User: A phenylalanine on one of the target's strands sits in the middle of the site I am asking about. The target is a bacterial MoaD/ThiS family protein, and the binder is a 91-residue minibinder.

Target: MPEPQAAPTIAVRLTLFADLRRFESKGSNGPRTFAMSPGATVADLVAEAGVSPTEDVTVGLNGERATLDTALSEGDDVVLFSQMEGG

Starting binder: MSEAERRELRRKGERLLAEIRRELERRIPKFPGVTFQVAFLFDGDLAIILLQAEKDGRVRALQRNLRSAELTDKVMREMIRRFIEEVKELQ

This is the structural model for those sequences.
């Protein structure tokens, strides 16, 4: 059966850096595009990407520091990396 | 921090990001099988610049947190030099 095109989605890009690359699928390099529901948050994207919710991640959204609660929009560019504590 | 200061930090950071990306697009193909990612974001008065290279699942990454005054061509060249050293470790 052909799939109906009833629900809109937004396209969001995600790049995982440094230690977070371990959550990336094998053979995947560079940013991935996800189709998310309108109103989805960064936390929803993190879960969709398979990154553990217990990871202490830092979020960049379109070049600005953001949080897991931040809502996503069409065309958003999300970067995740781990904070490294010195010493 | 004022809106003008944030705009200036963003302007400087975006220019360096573009230059870093251009230089790495020119240099990285000399290393077989290596891909790279470059990202920039600001956090308060800091620009955070991330460089990452990967080959066959092995990853090298560098991060710099820079104030506006540190977003200079000299720092950019140093970052690129350091990053190329990391890329060589993937060979």
């Amino acid at each position: 059966m052909p799939e109906p095109q009833a629900a809109p989605t937004i396209a969001v890009r995600l790049t995982l850096f440094a230690d977070l690359r371990r959550f990336e699928s094998k053979g995947s390099n560079g940013p991935r595009t996800f189709a998310m529901s309108p109103g989805a948050t960064v936390a929803d994207l993190v879960a969709e990407a398979g990154v553990s919710p217990t990871e202490d991640v830092t979020v960049g959204l379109n070049g600005e520091r953001a949080t897991l609660d931040t809502a996503l929009s069409e065309g958003d560019d999300v970067v995740l990396f781990s904070q490294m504590e010195g010493g | 921090m004022s809106e003008a200061e944030r705009r200036e930090l963003r302007r400087k950071g975006e220019r360096l990001l573009a230059e870093i990306r251009r230089e790495l697009e020119r240099r990285i193909p000399k290393f077989p099988g290596v891909t790279f990612q470059v990202a920039f974001l600001f956090d308060g008065d800091l620009a955070i610049i991330l460089l990452q290279a990967e080959k066959d699942g092995r990853v090298r990454a560098l991060q710099r947190n820079l104030r506006s005054a540190e977003l200079t061509d000299k720092v950019m060249r140093e970052m690129i030099r350091r990053f190329i050293e990391e890329v060589k470790e993937l060979q």

How do they fit together?

Model: Nothing here is measured: structures and outcomes alike are computer predictions. Three binder strands cover that phenylalanine, F17, and the target's F81. Around them, binder R10, D43 and E54 form salt bridges with target E64, R65 and R21, respectively. Each round is compared with the working design, the best so far.

User: Does I28F/N65T cost us anything in binding to the target?

Model: No, predicted binding holds about level. Neither binder position, 28 in the first helix or 65 in the third strand, has a steady target contact before or after. The starting binder remains the working design.

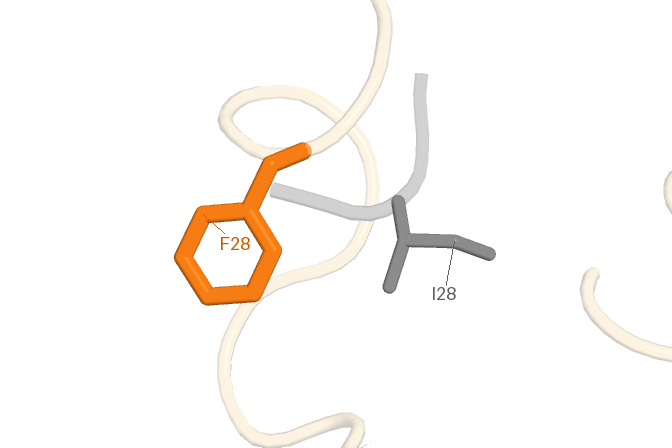
I28F, with no target residue near enough to draw; close-ups show the old side chain in gray, the new in orange and target residues in blue. The close-ups each come from a single predicted structure, whose polar contacts are dashed; the text follows the consensus of the predictions, so the two can differ.

User: How would binding shift if the binder took on L50W?

Model: It would likely weaken a great deal, so leucine stays. On the second strand, L50 rests against target F17 and F81, whereas the tryptophan variant cannot be placed on the target with confidence. The double ring is probably too bulky for a space that suits leucine.

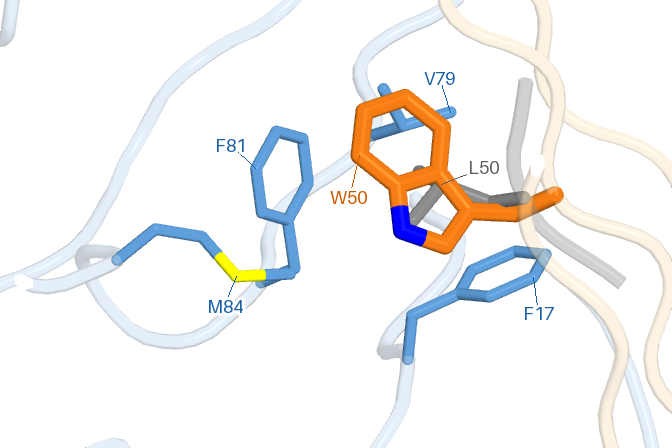
L50W with target F17, V79, F81 and M84.

User: Where does V59E stand relative to the working design?

Model: Behind it in predicted binding. V59, on the third strand, lies against target R21, while glutamate only grazes R21 and A18. An acid beside arginine looks attractive, but no salt bridge appears, so the mutation may give up nonpolar packing for little return. Valine stays.

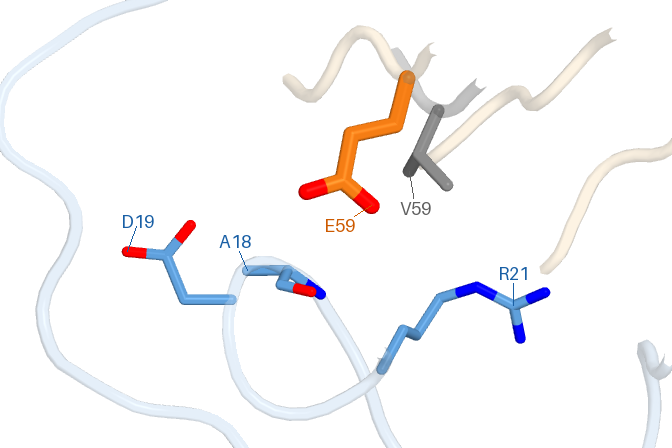
V59E with target A18, D19 and R21.

User: If Q52H were the only difference, would binding remain the same?

Model: No, it is predicted to decrease. Q52, on the second strand, touches target F17 and R21 and hydrogen-bonds to the backbone of L16 and A18. Histidine keeps all but the L16 bond. Binder V59 gains contact with target A18, but binder A39 loses target V79 and binder L50 loses target F81. The rigid ring may fit less well than an amide and disturb nearby packing. Glutamine stays.

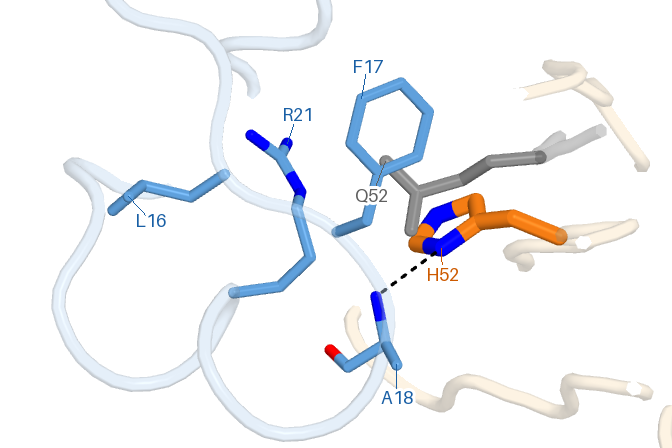
Q52H with target L16, F17, A18 and R21.

User: Does Q37K/L41I leave affinity intact?

Model: Yes, predicted affinity is about the same. Both positions are on the first strand. K37 keeps glutamine's contacts with target T15, F17 and G30 and adds a hydrogen bond to the N29 backbone, but brings positive charge near R21. I41 keeps target E64, R65 and F81, trading G63 for G60 and V79. Binder Q52 also loses its bond to target L16. Gains and losses may cancel, and neither mutation is kept.

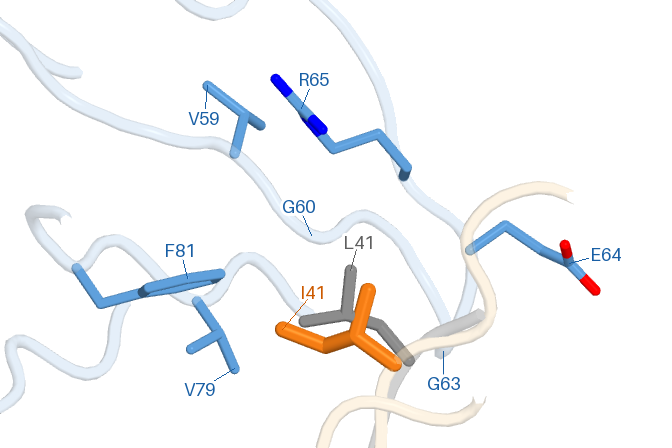
L41I with target V59, G60, G63, E64, R65, V79 and F81.

User: Is Q37F/E54Y expected to increase affinity?

Model: No, little change is expected. F37 keeps target T15 and exchanges F17 and G30 for V79. On the second strand, Y54 gives up the salt bridge to target R21 and lies against N29 and G30. Binder A39 loses target F17 and V79, while binder A61 and Q63 pick up the former and L50 the latter. New packing may offset the lost charge pair. The working design is unchanged.

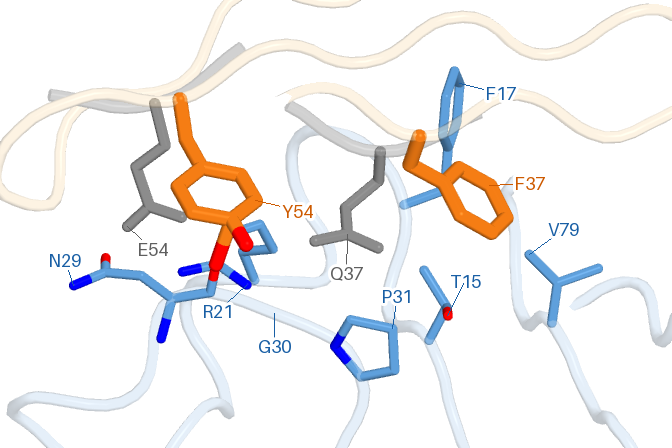
Q37F/E54Y with target T15, F17, R21, N29, G30, P31 and V79.

User: Does L41V/E86K cost us any binding?

Model: No, it gains predicted binding, and both mutations are carried forward. V41 keeps target E64, R65 and F81 and touches G60 in place of G63. Binder position 86, in the second helix, has no steady contact as either residue at this stage. Valine is compact and favors strands, which may suit this spot, but the two mutations arrive together and neither can take the credit alone.

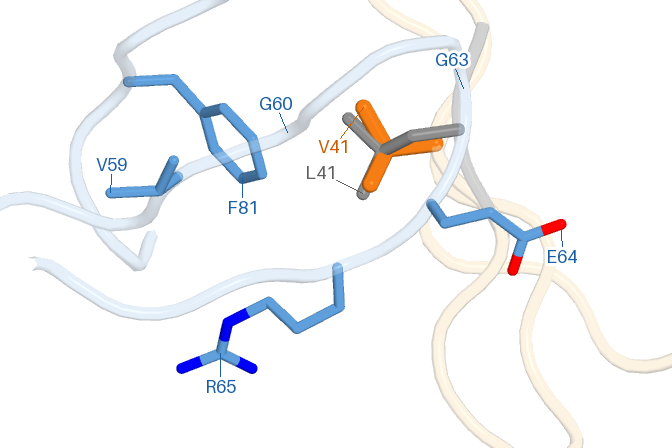
L41V with target V59, G60, G63, E64, R65 and F81.

User: How would binding shift with I48V?

Model: It would probably not shift. Both residues at this second-strand position touch target F81 in the predictions, so isoleucine's extra carbon seems dispensable. The working design keeps I48.

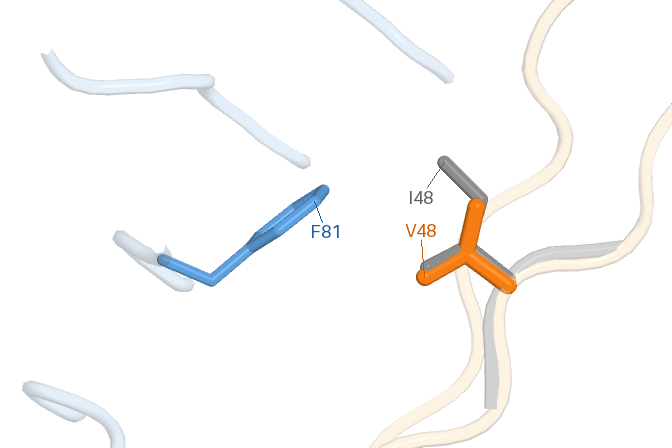
I48V with target F81.

User: Where does F40L stand against the working design?

Model: Ahead in predicted binding, so it is kept. This first-strand residue only brushes target G63, whether phenylalanine or leucine. The contacts do not explain the gain, though a better fit within the binder is possible.

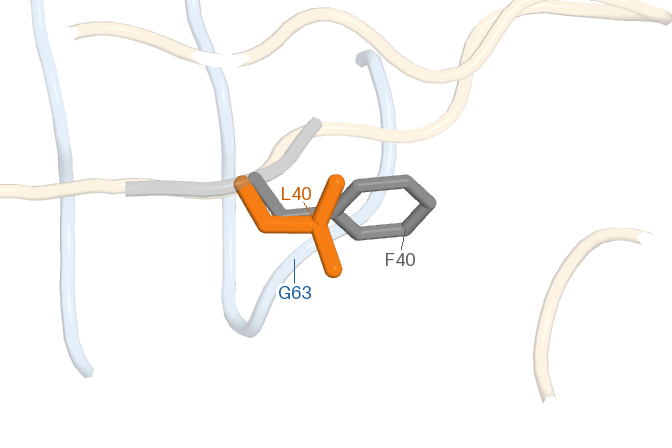
F40L with target G63.

User: If the binder's L17F were the only difference, would binding remain the same?

Model: No, it is predicted to increase, and the mutation joins the working design. Binder position 17, in the first helix, has no steady target contact before or after. Elsewhere, binder Q37 gains contact with target T15, and binder Q63 gains hydrogen bonds to the backbone of target S82 and G86 while leaving M84. Binder F42 stops resting against target E64. The larger side chain may act indirectly, adjusting how the binder's sheet meets the target's C-terminal tail.

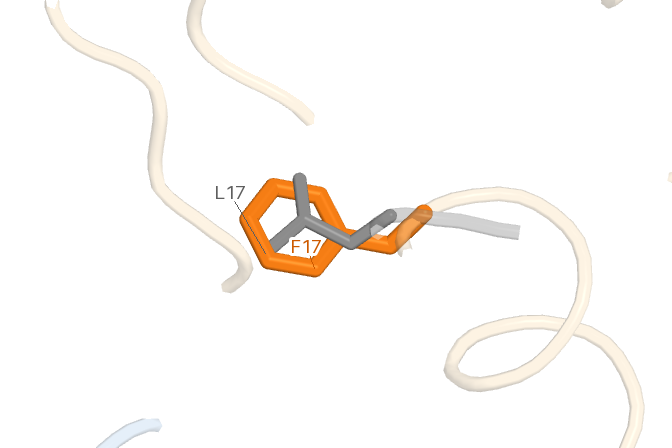
The binder's L17F, with no target residue near enough to draw.

User: Does Q52N leave affinity intact?

Model: Yes, computed affinity is essentially intact. Like glutamine, asparagine bonds to the backbone of target L16 and A18 and touches F17 and R21. Set beside the histidine result, this suggests that the amide matters more than side-chain length. Q52 stays.

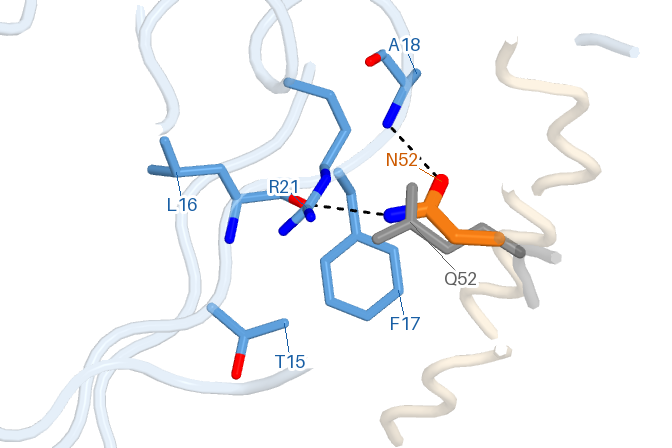
Q52N with target T15, L16, F17, A18 and R21.

User: Is L51Y expected to increase affinity?

Model: No, a decrease is expected. Either residue at this second-strand position makes only glancing contact with target F17. Elsewhere, binder V41 loses target F81, binder Q63 loses its bond to target S82, and binder R64 loses a salt bridge with target E85. New contacts from binder F42 to target E64 and binder Q63 to target F81 apparently do not compensate. The bulkier tyrosine may shift the sheet, and leucine stays.

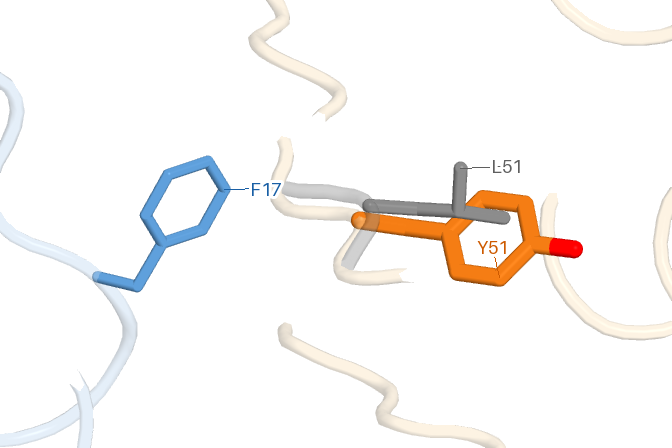
L51Y with target F17.

User: Does A69E cost us anything?

Model: No, modelled binding holds. This binder loop position has no lasting contact with the target as alanine or glutamate, so the added charge probably has little to act on. It is not carried forward.

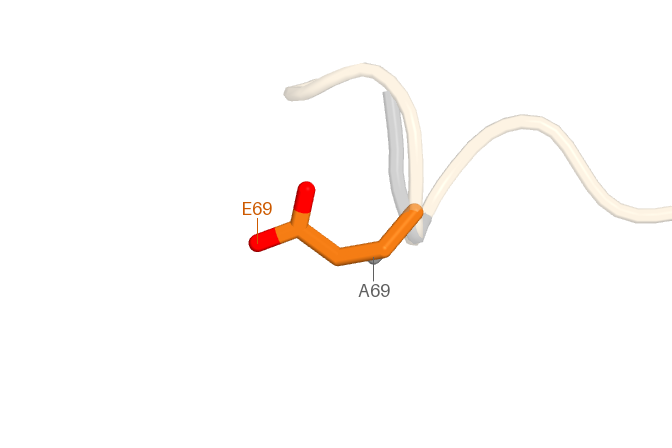
A69E, with no target residue near enough to draw.

User: How would binding shift if the binder took on Q37N/Q63A?

Model: It would likely weaken, so neither is kept. N37 retains target T15 and F17, loses G30 and bonds to the N29 backbone. On the third strand, Q63 touches target E85 and hydrogen-bonds to the backbone of S82 and G86. Alanine holds none of these, even the G86 bond made through the binder's own backbone. Binder V41, L62 and R64 also lose target F81, G87 and E85, respectively. A looser hold on the tail is a plausible cause, although Q63A is not tried alone.

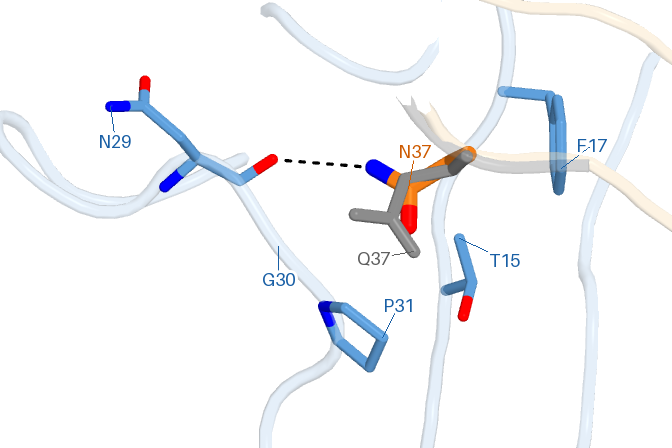
Q37N with target T15, F17, N29, G30 and P31.

User: Where does D43N stand relative to the working design?

Model: About level in predicted binding. On the first strand, asparagine still lies against target R65 but loses aspartate's salt bridge, while binder Q63 gains a bond to the backbone of target M84. Either the charge pair contributes little or the new bond makes up for it. D43 stays.

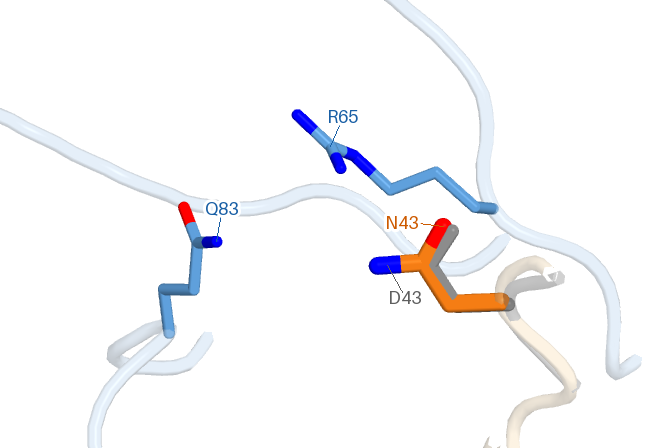
D43N with target R65 and Q83.

User: If A61W/L62K were the only difference, would binding remain the same?

Model: Yes, it is predicted to stay about the same. On the third strand, W61 keeps alanine's contact with target A18 and also reaches G86 and G87. L62 rests against target G87, whereas K62 only skims G86 and G87. Binder R82 loses its bond to the target's G87 backbone. There seems to be room for tryptophan here, but the pair brings no net gain and is not kept.

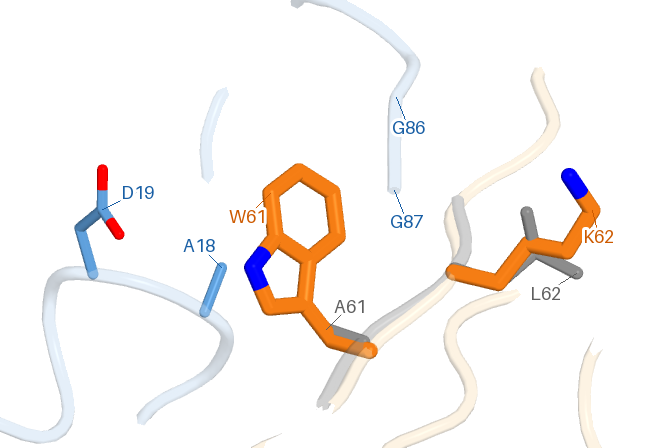
A61W/L62K with target A18, D19, G86 and G87.

User: Which design comes out best overall?

Model: The one carrying L17F/F40L/L41V/E86K, which is predicted to bind far better than the start and has a confidently modelled interface.

Its sequence: MSEAERRELRRKGERLFAEIRRELERRIPKFPGVTFQVALVFDGDLAIILLQAEKDGRVRALQRNLRSAELTDKVMREMIRRFIEKVKELQ

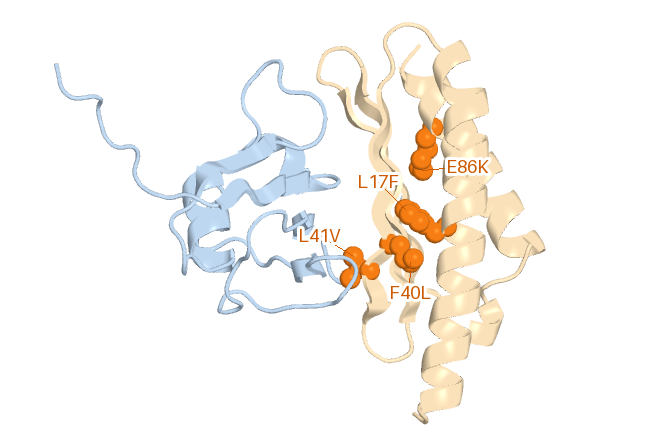
The whole final complex, with the target in pale blue, the binder in pale orange and side chains that differ from the start as orange spheres.

User: What does this target want from a binder?

Model: The predictions favor modestly sized nonpolar side chains over target F17 and F81: binder A39, V41, L50, and isoleucine or valine at 48. Beside them, they favor an amide at 52 for the backbone of target L16 and A18, and valine over glutamate at 59 against target R21. The backbone of binder F42 pairs with that of target G63 and R65.

The best design also holds the target's tail, S82 to G87, through binder L62, Q63, R64, N65, R82 and K86, mostly polar residues suited to exposed backbone and the acidic target E85. Binder L40 and F17 are favored despite little or no direct contact. The salt bridges from binder D43 and E54 appear replaceable, at least when other contacts form.

The predictions disfavor tryptophan at binder position 50 most strongly, and also tyrosine at 51, histidine at 52, glutamate at 59 and the Q37N/Q63A pair.